# Designing a minibinder for a YqiA/YcfP hydrolase

The target is a YqiA/YcfP family alpha/beta fold hydrolase.

Target sequence: MKLLYLHGFLSSPQSAKATLMQRWLREQAPAVEWICPQLPVVPHEAIELARTLASGPDTVGVVGSSLGGFYAMHLSAELGLPAALINPAARPWLLLEDYLGEHEHPWTGERFVVDRDYLSVLEGLNREATLDRKRLFLLLQTGDEALDYREAVKVLMPCRAWLEGGGDHAFAGFDRCLPAIGAFFGLI

Starting binder sequence: MEITYIGNFSEERQKEIIKAVYELLEVEGQGENLEVTIDGKKMTLTFESDSKETIMEIIDELEK

The two are predicted to dock like this:
């Protein structure tokens, strides 16, 4: 059994949520193979890598945070996988208009550009019209300062949901959700 | 569908939420399918709705 984790924009496999989930799985579901790649910054390359890792045998599902939530949403629609979406960026091409220009990845040091073509590729990956929402678990903190949680509700509901009043984009206290996520994938 | 909401509700507020959610769902004839479990700060609502508007109104009620 494999579980794929997709981190967010400018993030890494060493992020707090990824680390917490990996530790929890070691203790509570040790038979699960944890797959958490460093995603390429280029969206086409990121989704191709994620699709490859998710397409292998015994994949039980995908977890995604923020931009990684958008990629998880895409894989759920195309591969029929269960997906847990943590403070997801439901339409990231709209969000990343504020990030046009040059960036240096804080974890890898890679320099790259977000331009209109970058945003256009993200929009082309949108699969909201073909979602099977029975396969989704939406996790939101309503205090998320980077994303309006109502946009995720509009795009992704009706589905199973975990909502916390307050909190932030990092999903403060994420360990509270780990048993519910484990149960959603049938791991516990 | 199931929504789990983490918040601090008084017993009076819990009753207000349950009544309001029942009434919202009853517009669709789904009020009788509402199940509510309360465990400390965690309120779990199980119900049927295909209306995004109804679901948003339920979430707005929880957020009040």
């Amino acid at each position: 059994m494999k579980l794929l984790y997709l981190h967010g924009f400018l993030s890494s496999p060493q992020s707090a949520k990824a680390t917490l989930m990996q530790r929890w799985l070691r203790e509570q579901a040790p038979a699960v193979e944890w797959i958490c790649p460093q995603l390429p910054v280029v969206p086409h390359e990121a989704i191709e890598l994620a699709r490859t890792l998710a397409s292998g045998p015994d994949t039980v599902g995908v977890v995604g945070s923020s931009l990684g939530g958008f990629y998880a949403m895409h894989l759920s629609a195309e591969l029929g996988l269960p997906a847990a979406l943590i403070n997801p960026a439901a339409r990231p091409w709209l969000l990343l208009e504020d990030y046009l220009g040059e960036h240096e990845h804080p974890w890898t040091g890679e320099r790259f550009v977000v331009d209109r073509d970058y945003l256009s590729v993200l929009e082309g990956l949108n699969r909201e019209a073909t979602l099977d929402r029975k396969r989704l678990f939406l996790l939101l903190q309503t205090g998320d300062e980077a994303l309006d949680y109502r946009e995720a509700v509009k795009v992704l509901m009706p589905c199973r949901a975990w909502l916390e009043g307050g909190g932030d984009h990092a999903f403060a206290g994420f360990d509270r959700c780990l048993p519910a996520i484990g149960a959603f994938f049938g791991l516990i | 569908m199931e929504i789990t909401y983490i918040g601090n509700f008084s017993e009076e507020r819990q009753k207000e939420i349950i009544k309001a959610v029942y009434e919202l769902l009853e517009v669709e004839g789904q009020g009788e399918n509402l199940e509510v479990t309360i465990d400390g700060k965690k309120m779990t609502l199980t119900f049927e709705s295909d209306s995004k508007e109804t679901i948003m109104e339920i979430i707005d009620e929880l957020e009040k």

All structures and binding effects here are computed predictions, not measurements.

## The binder's first strand and second helix

The first candidate carries I6V, S49K and I59L. The binder's I6, on its first strand, lies against target W162 and E164, loop residue S49 grazes target P158, and I59, on the second helix, meets target V153 and L163. Together the mutations seem to hurt predicted binding, so the starting sequence remains the working design. V6 and L59 keep the same partners, while K49 finds none and binder M56 leaves target K154. These small shifts single out no cause.

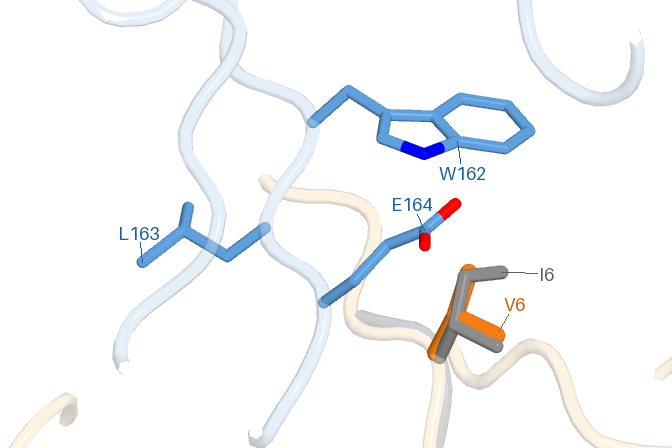
I6V beside target W162, L163 and E164, with the old side chain gray, the new one orange and target residues blue. In every panel, a dashed line is a polar contact in that particular model; a bond that most other predictions lack is treated as absent in the text.

Next, I6L alters the same strand position, and I55L replaces a helix residue resting on target M157 and P158. This candidate is modelled as a weaker binder. L6 reaches target R176 but loses W162 and a backbone hydrogen bond to G165, while L55 loses M157. Leucine branches farther from the backbone than isoleucine and may fit these surfaces less snugly.

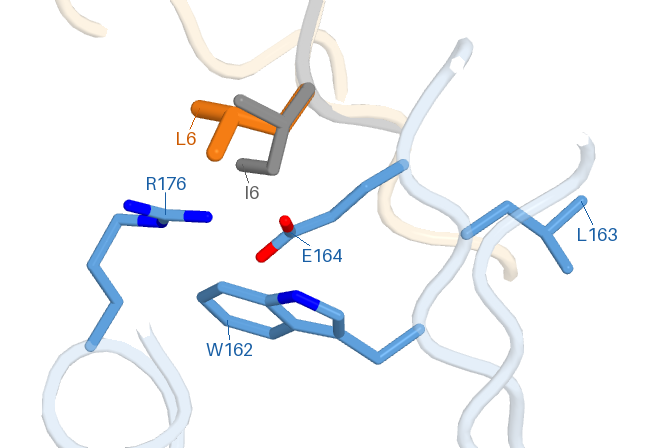
I6L with target W162, L163, E164 and R176.

M1F, E2K and I55R come together. Binder M1 and I55 both touch target P158, and E2 forms a salt bridge with target R160. Affinity is expected to fall. F1 gains target R133, K134 and C159, but the salt bridge disappears and R55 loses M157. A charge at hydrophobic position 55 is a plausible cost, though it is not tested alone.

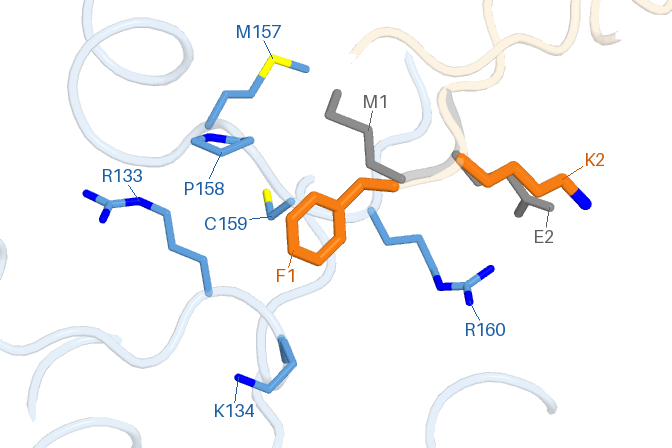
M1F and E2K with target R133, K134 and M157 through R160.

E2D, I3K and Y5F all fall on the strand, where E2 pairs with target R160, I3 contacts M157 and L163, and Y5 also touches L163. The combination appears to damage predicted binding severely, and no reliable bound arrangement emerges. One suspect is I3K, which would push a charge into a nonpolar patch.

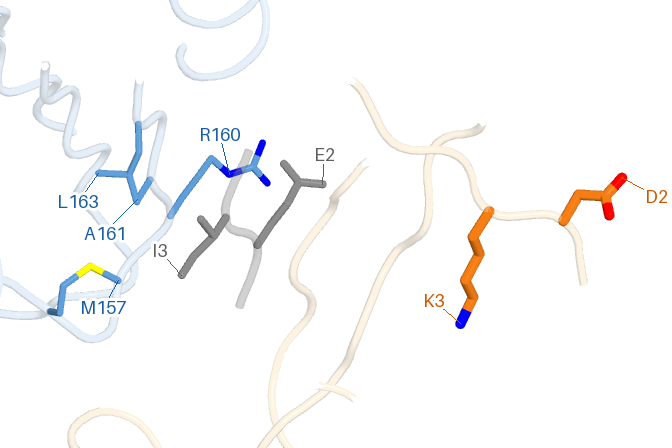
E2D and I3K, overlaid on the working design's pose, with target M157, R160, A161 and L163.

## The helix end near target T142 and R150

D60N and E63Q neutralize two binder acids: D60 forms a salt bridge with target R150, and E63 hydrogen-bonds to target T142. The candidate is predicted to bind about as well as the working design, which stays. N60 loses the bridge, while Q63 bonds to both T142 and target Y149. Either these charges matter little, or gains offset losses.

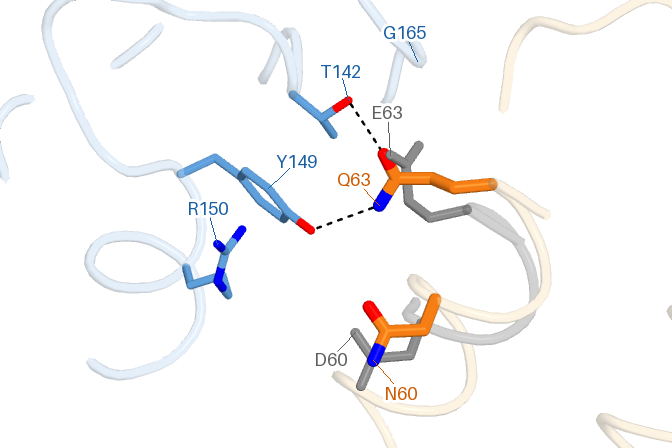
E63Q and D60N with target T142, Y149, R150 and G165.

Another candidate combines Y5H, I59E and E63I. Binder Y5 and I59 share target L163, and E63 holds T142. With these mutations, computed affinity drops sharply, and the binder cannot be placed with confidence. Burying glutamate against target V153 and L163 would probably be costly, and isoleucine's side chain cannot hydrogen-bond to T142.

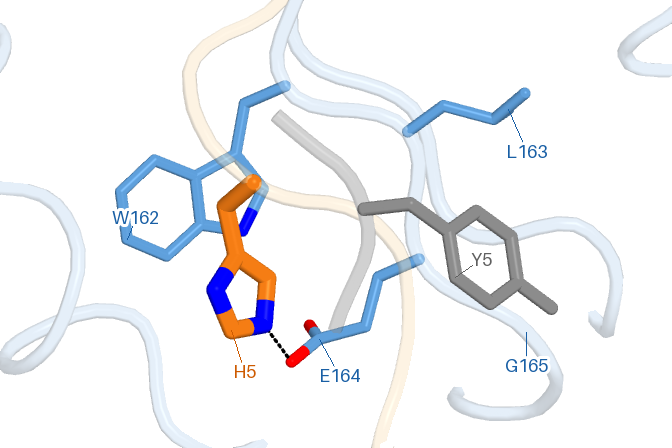
Y5H with target W162, L163, E164 and G165.

## The pairing with the target's strand

Now consider E2G, T4Q and M56N. Binder E2 reaches target R160, T4 lies on W162 while bonding to the backbone of A161 and L163, and helix residue M56 covers R150, V153 and K154. This set seems to help predicted binding and becomes the working design.

G2 and Q4 preserve the backbone bonds, although the R160 bridge is gone and N56 only brushes V153. Binder M1 moves from target P158 to K134 and C159, I3 gains target A161, and binder K52 no longer sits near the like-charged target R133. Better strand seating or reduced repulsion could explain the gain, but no single mutation can claim it.

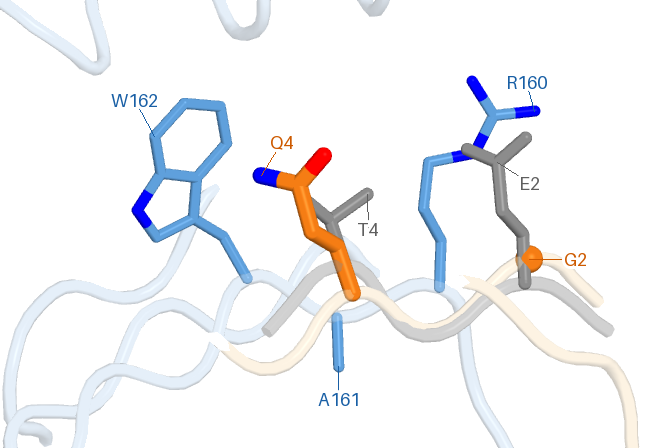
T4Q and E2G with target R160, A161 and W162.

On this new background come Y5T and I6Y. Y5 touches target L163 and G165, and I6 touches W162 and E164. The candidate behaves as a badly compromised binder in the prediction, with no dependable placement. Threonine may cover too little of L163, or tyrosine may crowd position 6.

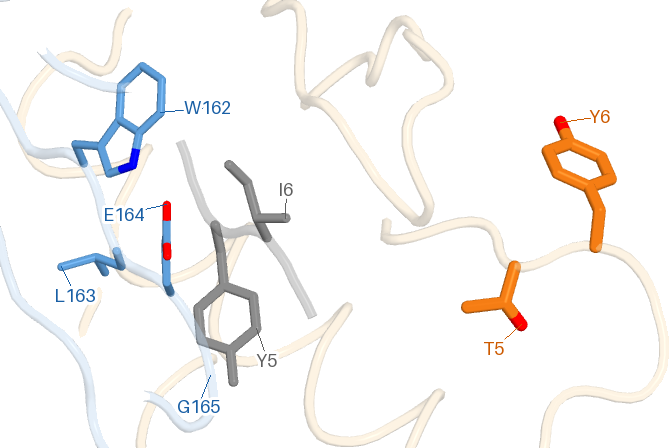
I6Y and Y5T, overlaid on the working design's pose, with target W162 through G165.

G2K and Q4I change two residues that bond to the backbone of target A161, with Q4 also engaging L163 and W162. Affinity is expected to stay put, and neither mutation is kept. K2 and I4 make the same contacts as before, suggesting that these positions work mainly through their backbones.

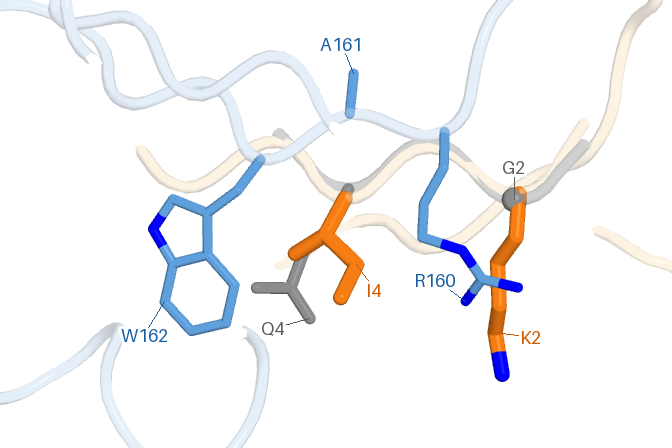
Q4I and G2K with target R160, A161 and W162.

M1I and I6V act at opposite ends of this stretch, where M1 meets target K134 and C159, and I6 meets W162 and E164. The pair seems to hurt predicted binding greatly, leaving no trustworthy contacts to inspect. Every candidate replacing I6 has fared worse, which hints that its shape matters, although other mutations always came along.

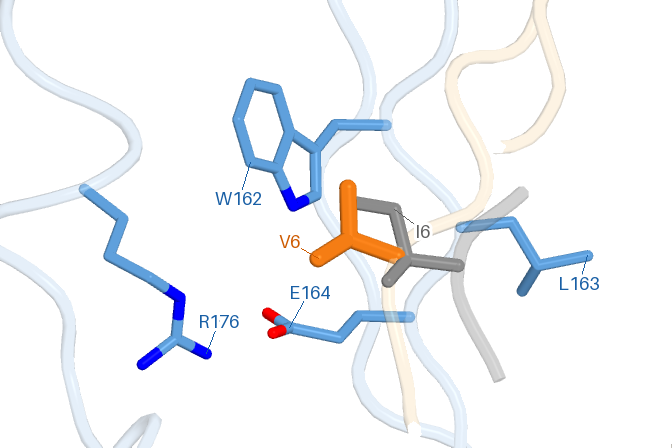
I6V with target W162, L163, E164 and R176.

## The hydrophobic patch at target V153, M157 and L163

D50S, I59A and E63H follow. Binder loop residue D50 skims target P158, I59 contacts Y149, V153 and L163, and E63 bonds to T142. The result is modelled as a far poorer binder whose position is unresolved. Alanine probably leaves a gap over the hydrophobic patch, and the T142 bond may suffer too.

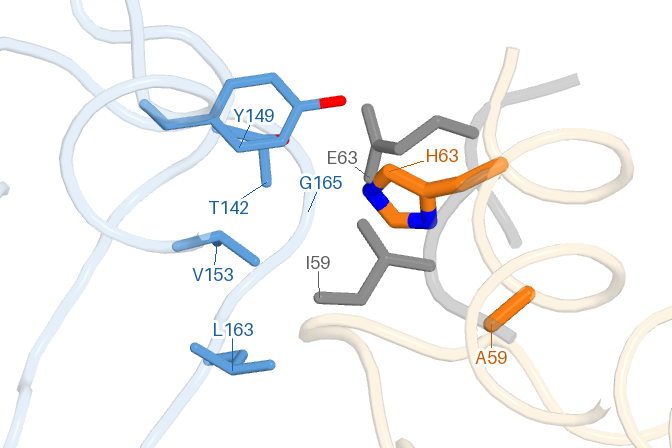
E63H and I59A, overlaid on the working design's pose, with target T142, Y149, V153, L163 and G165.

I3L, Y5L and I59V swap three binder residues that converge on target L163, with I3 also touching M157 and A161. Predicted affinity falls steeply, and no convincing complex forms. All three replacements are nonpolar, so the patch apparently needs suitable shape and volume as well as hydrophobicity.

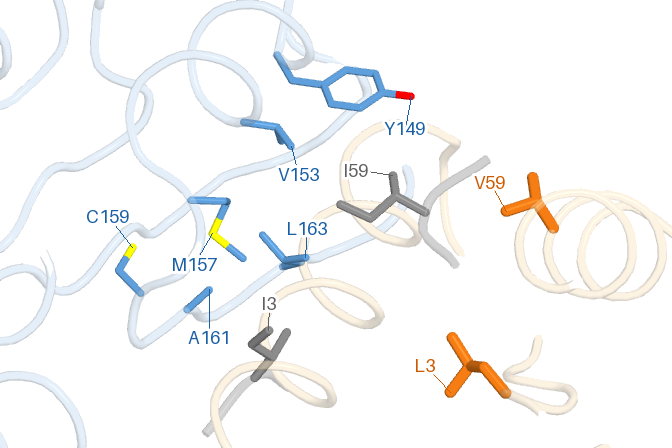
I3L and I59V, overlaid on the working design's pose, with target Y149, V153, M157, C159, A161 and L163.

Along the helix, I55F and E63N replace the residue on target M157 and P158 and the one bonding to T142. They appear very harmful to predicted binding, and the bound geometry is uncertain. Phenylalanine may be too bulky here, while asparagine, shorter than glutamate or glutamine, may not reach T142.

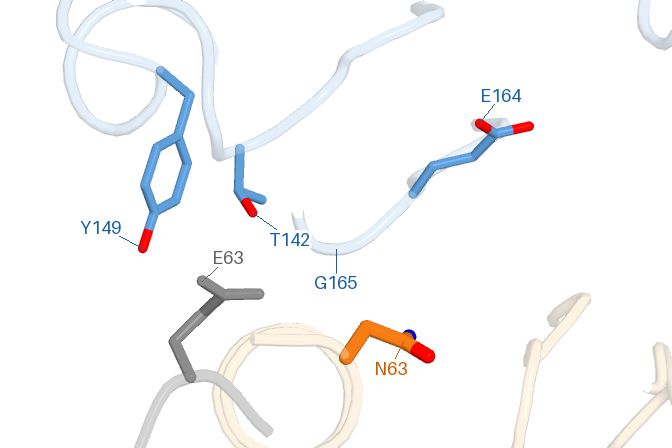
E63N, overlaid on the working design's pose, with target T142, Y149, E164 and G165.

Y5W, K52E and I59R alter two partners of target L163, plus binder K52, which lies against target K154 and hydrogen-bonds to its backbone. This candidate is computed to be a much weaker binder. It adopts a different pose, in which none of the new residues holds steady contact. A larger ring and a charged arginine probably fit the original patch poorly.

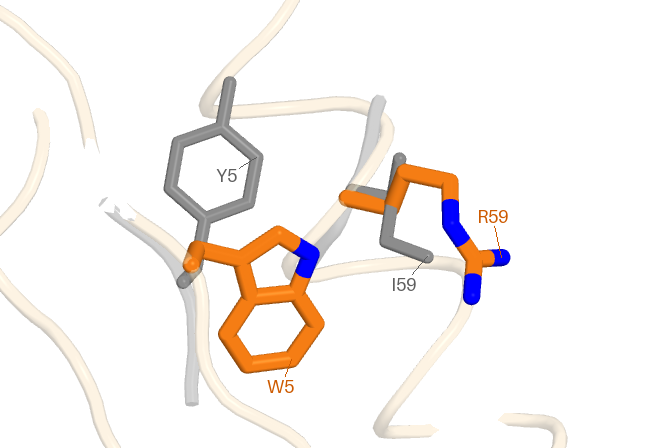
I59R and Y5W, with the working design overlaid on the candidate's pose.

Q4T restores the original threonine where Q4 lies on target W162, and I59L reshapes the residue touching target Y149, V153 and L163. Affinity is expected to rise, and the candidate becomes the working design. T4 maintains the strand contacts, L59 keeps V153 and L163 but leaves Y149, and binder D60 regains its salt bridge with target R150.

Leucine may seat the helix more favorably, though its effect cannot be separated from that of Q4T. I59L also appeared in the weaker first candidate, so a failed combination need not rule out each of its members.

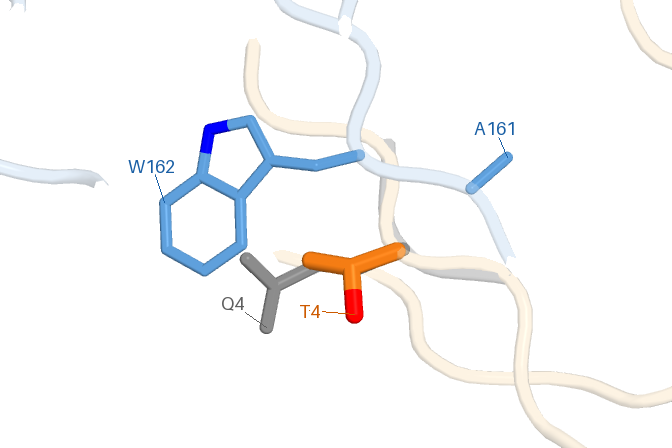
Q4T with target A161 and W162.

## The whole interface

This last working design is the best overall. It carries E2G, M56N and I59L, and is predicted to bind far better than the start, with a confidently modelled interface.

Final binder sequence: MGITYIGNFSEERQKEIIKAVYELLEVEGQGENLEVTIDGKKMTLTFESDSKETINEILDELEK

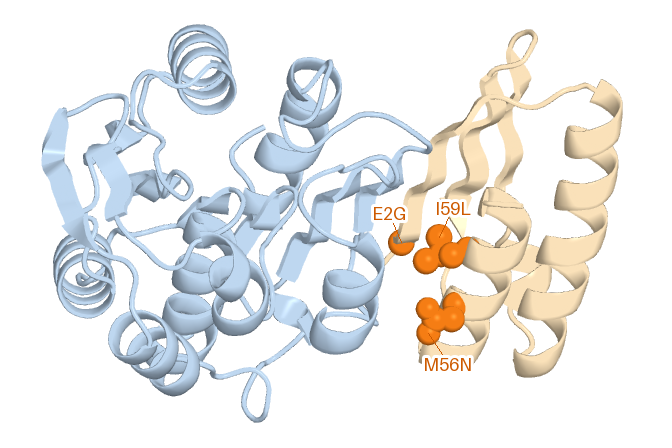
The final complex, with the target pale blue, the binder pale orange and side chains that differ from the start as orange spheres.

The predictions favor a binder strand whose positions 2, 4 and 6 make backbone hydrogen bonds with target A161, L163 and G165. Positions 2 and 4 accept varied side chains, and a salt bridge to target R160 appears dispensable, as does a large hydrophobic residue at position 56.

The nonpolar contacts look more demanding. The favored set is binder I3 and I55 on target M157, Y5 on L163, I6 on W162, and leucine or isoleucine at position 59 on V153 and L163. Around them, binder K52 bonds to the backbone of target K154, D60 offers an apparently optional bridge to R150, and glutamate or glutamine at position 63 reaches T142.

Although mutations were always tested in groups, the predictions argue against charges at binder positions 3, 55 and 59, smaller side chains at 59, and replacing Y5 or I6, even with similar residues.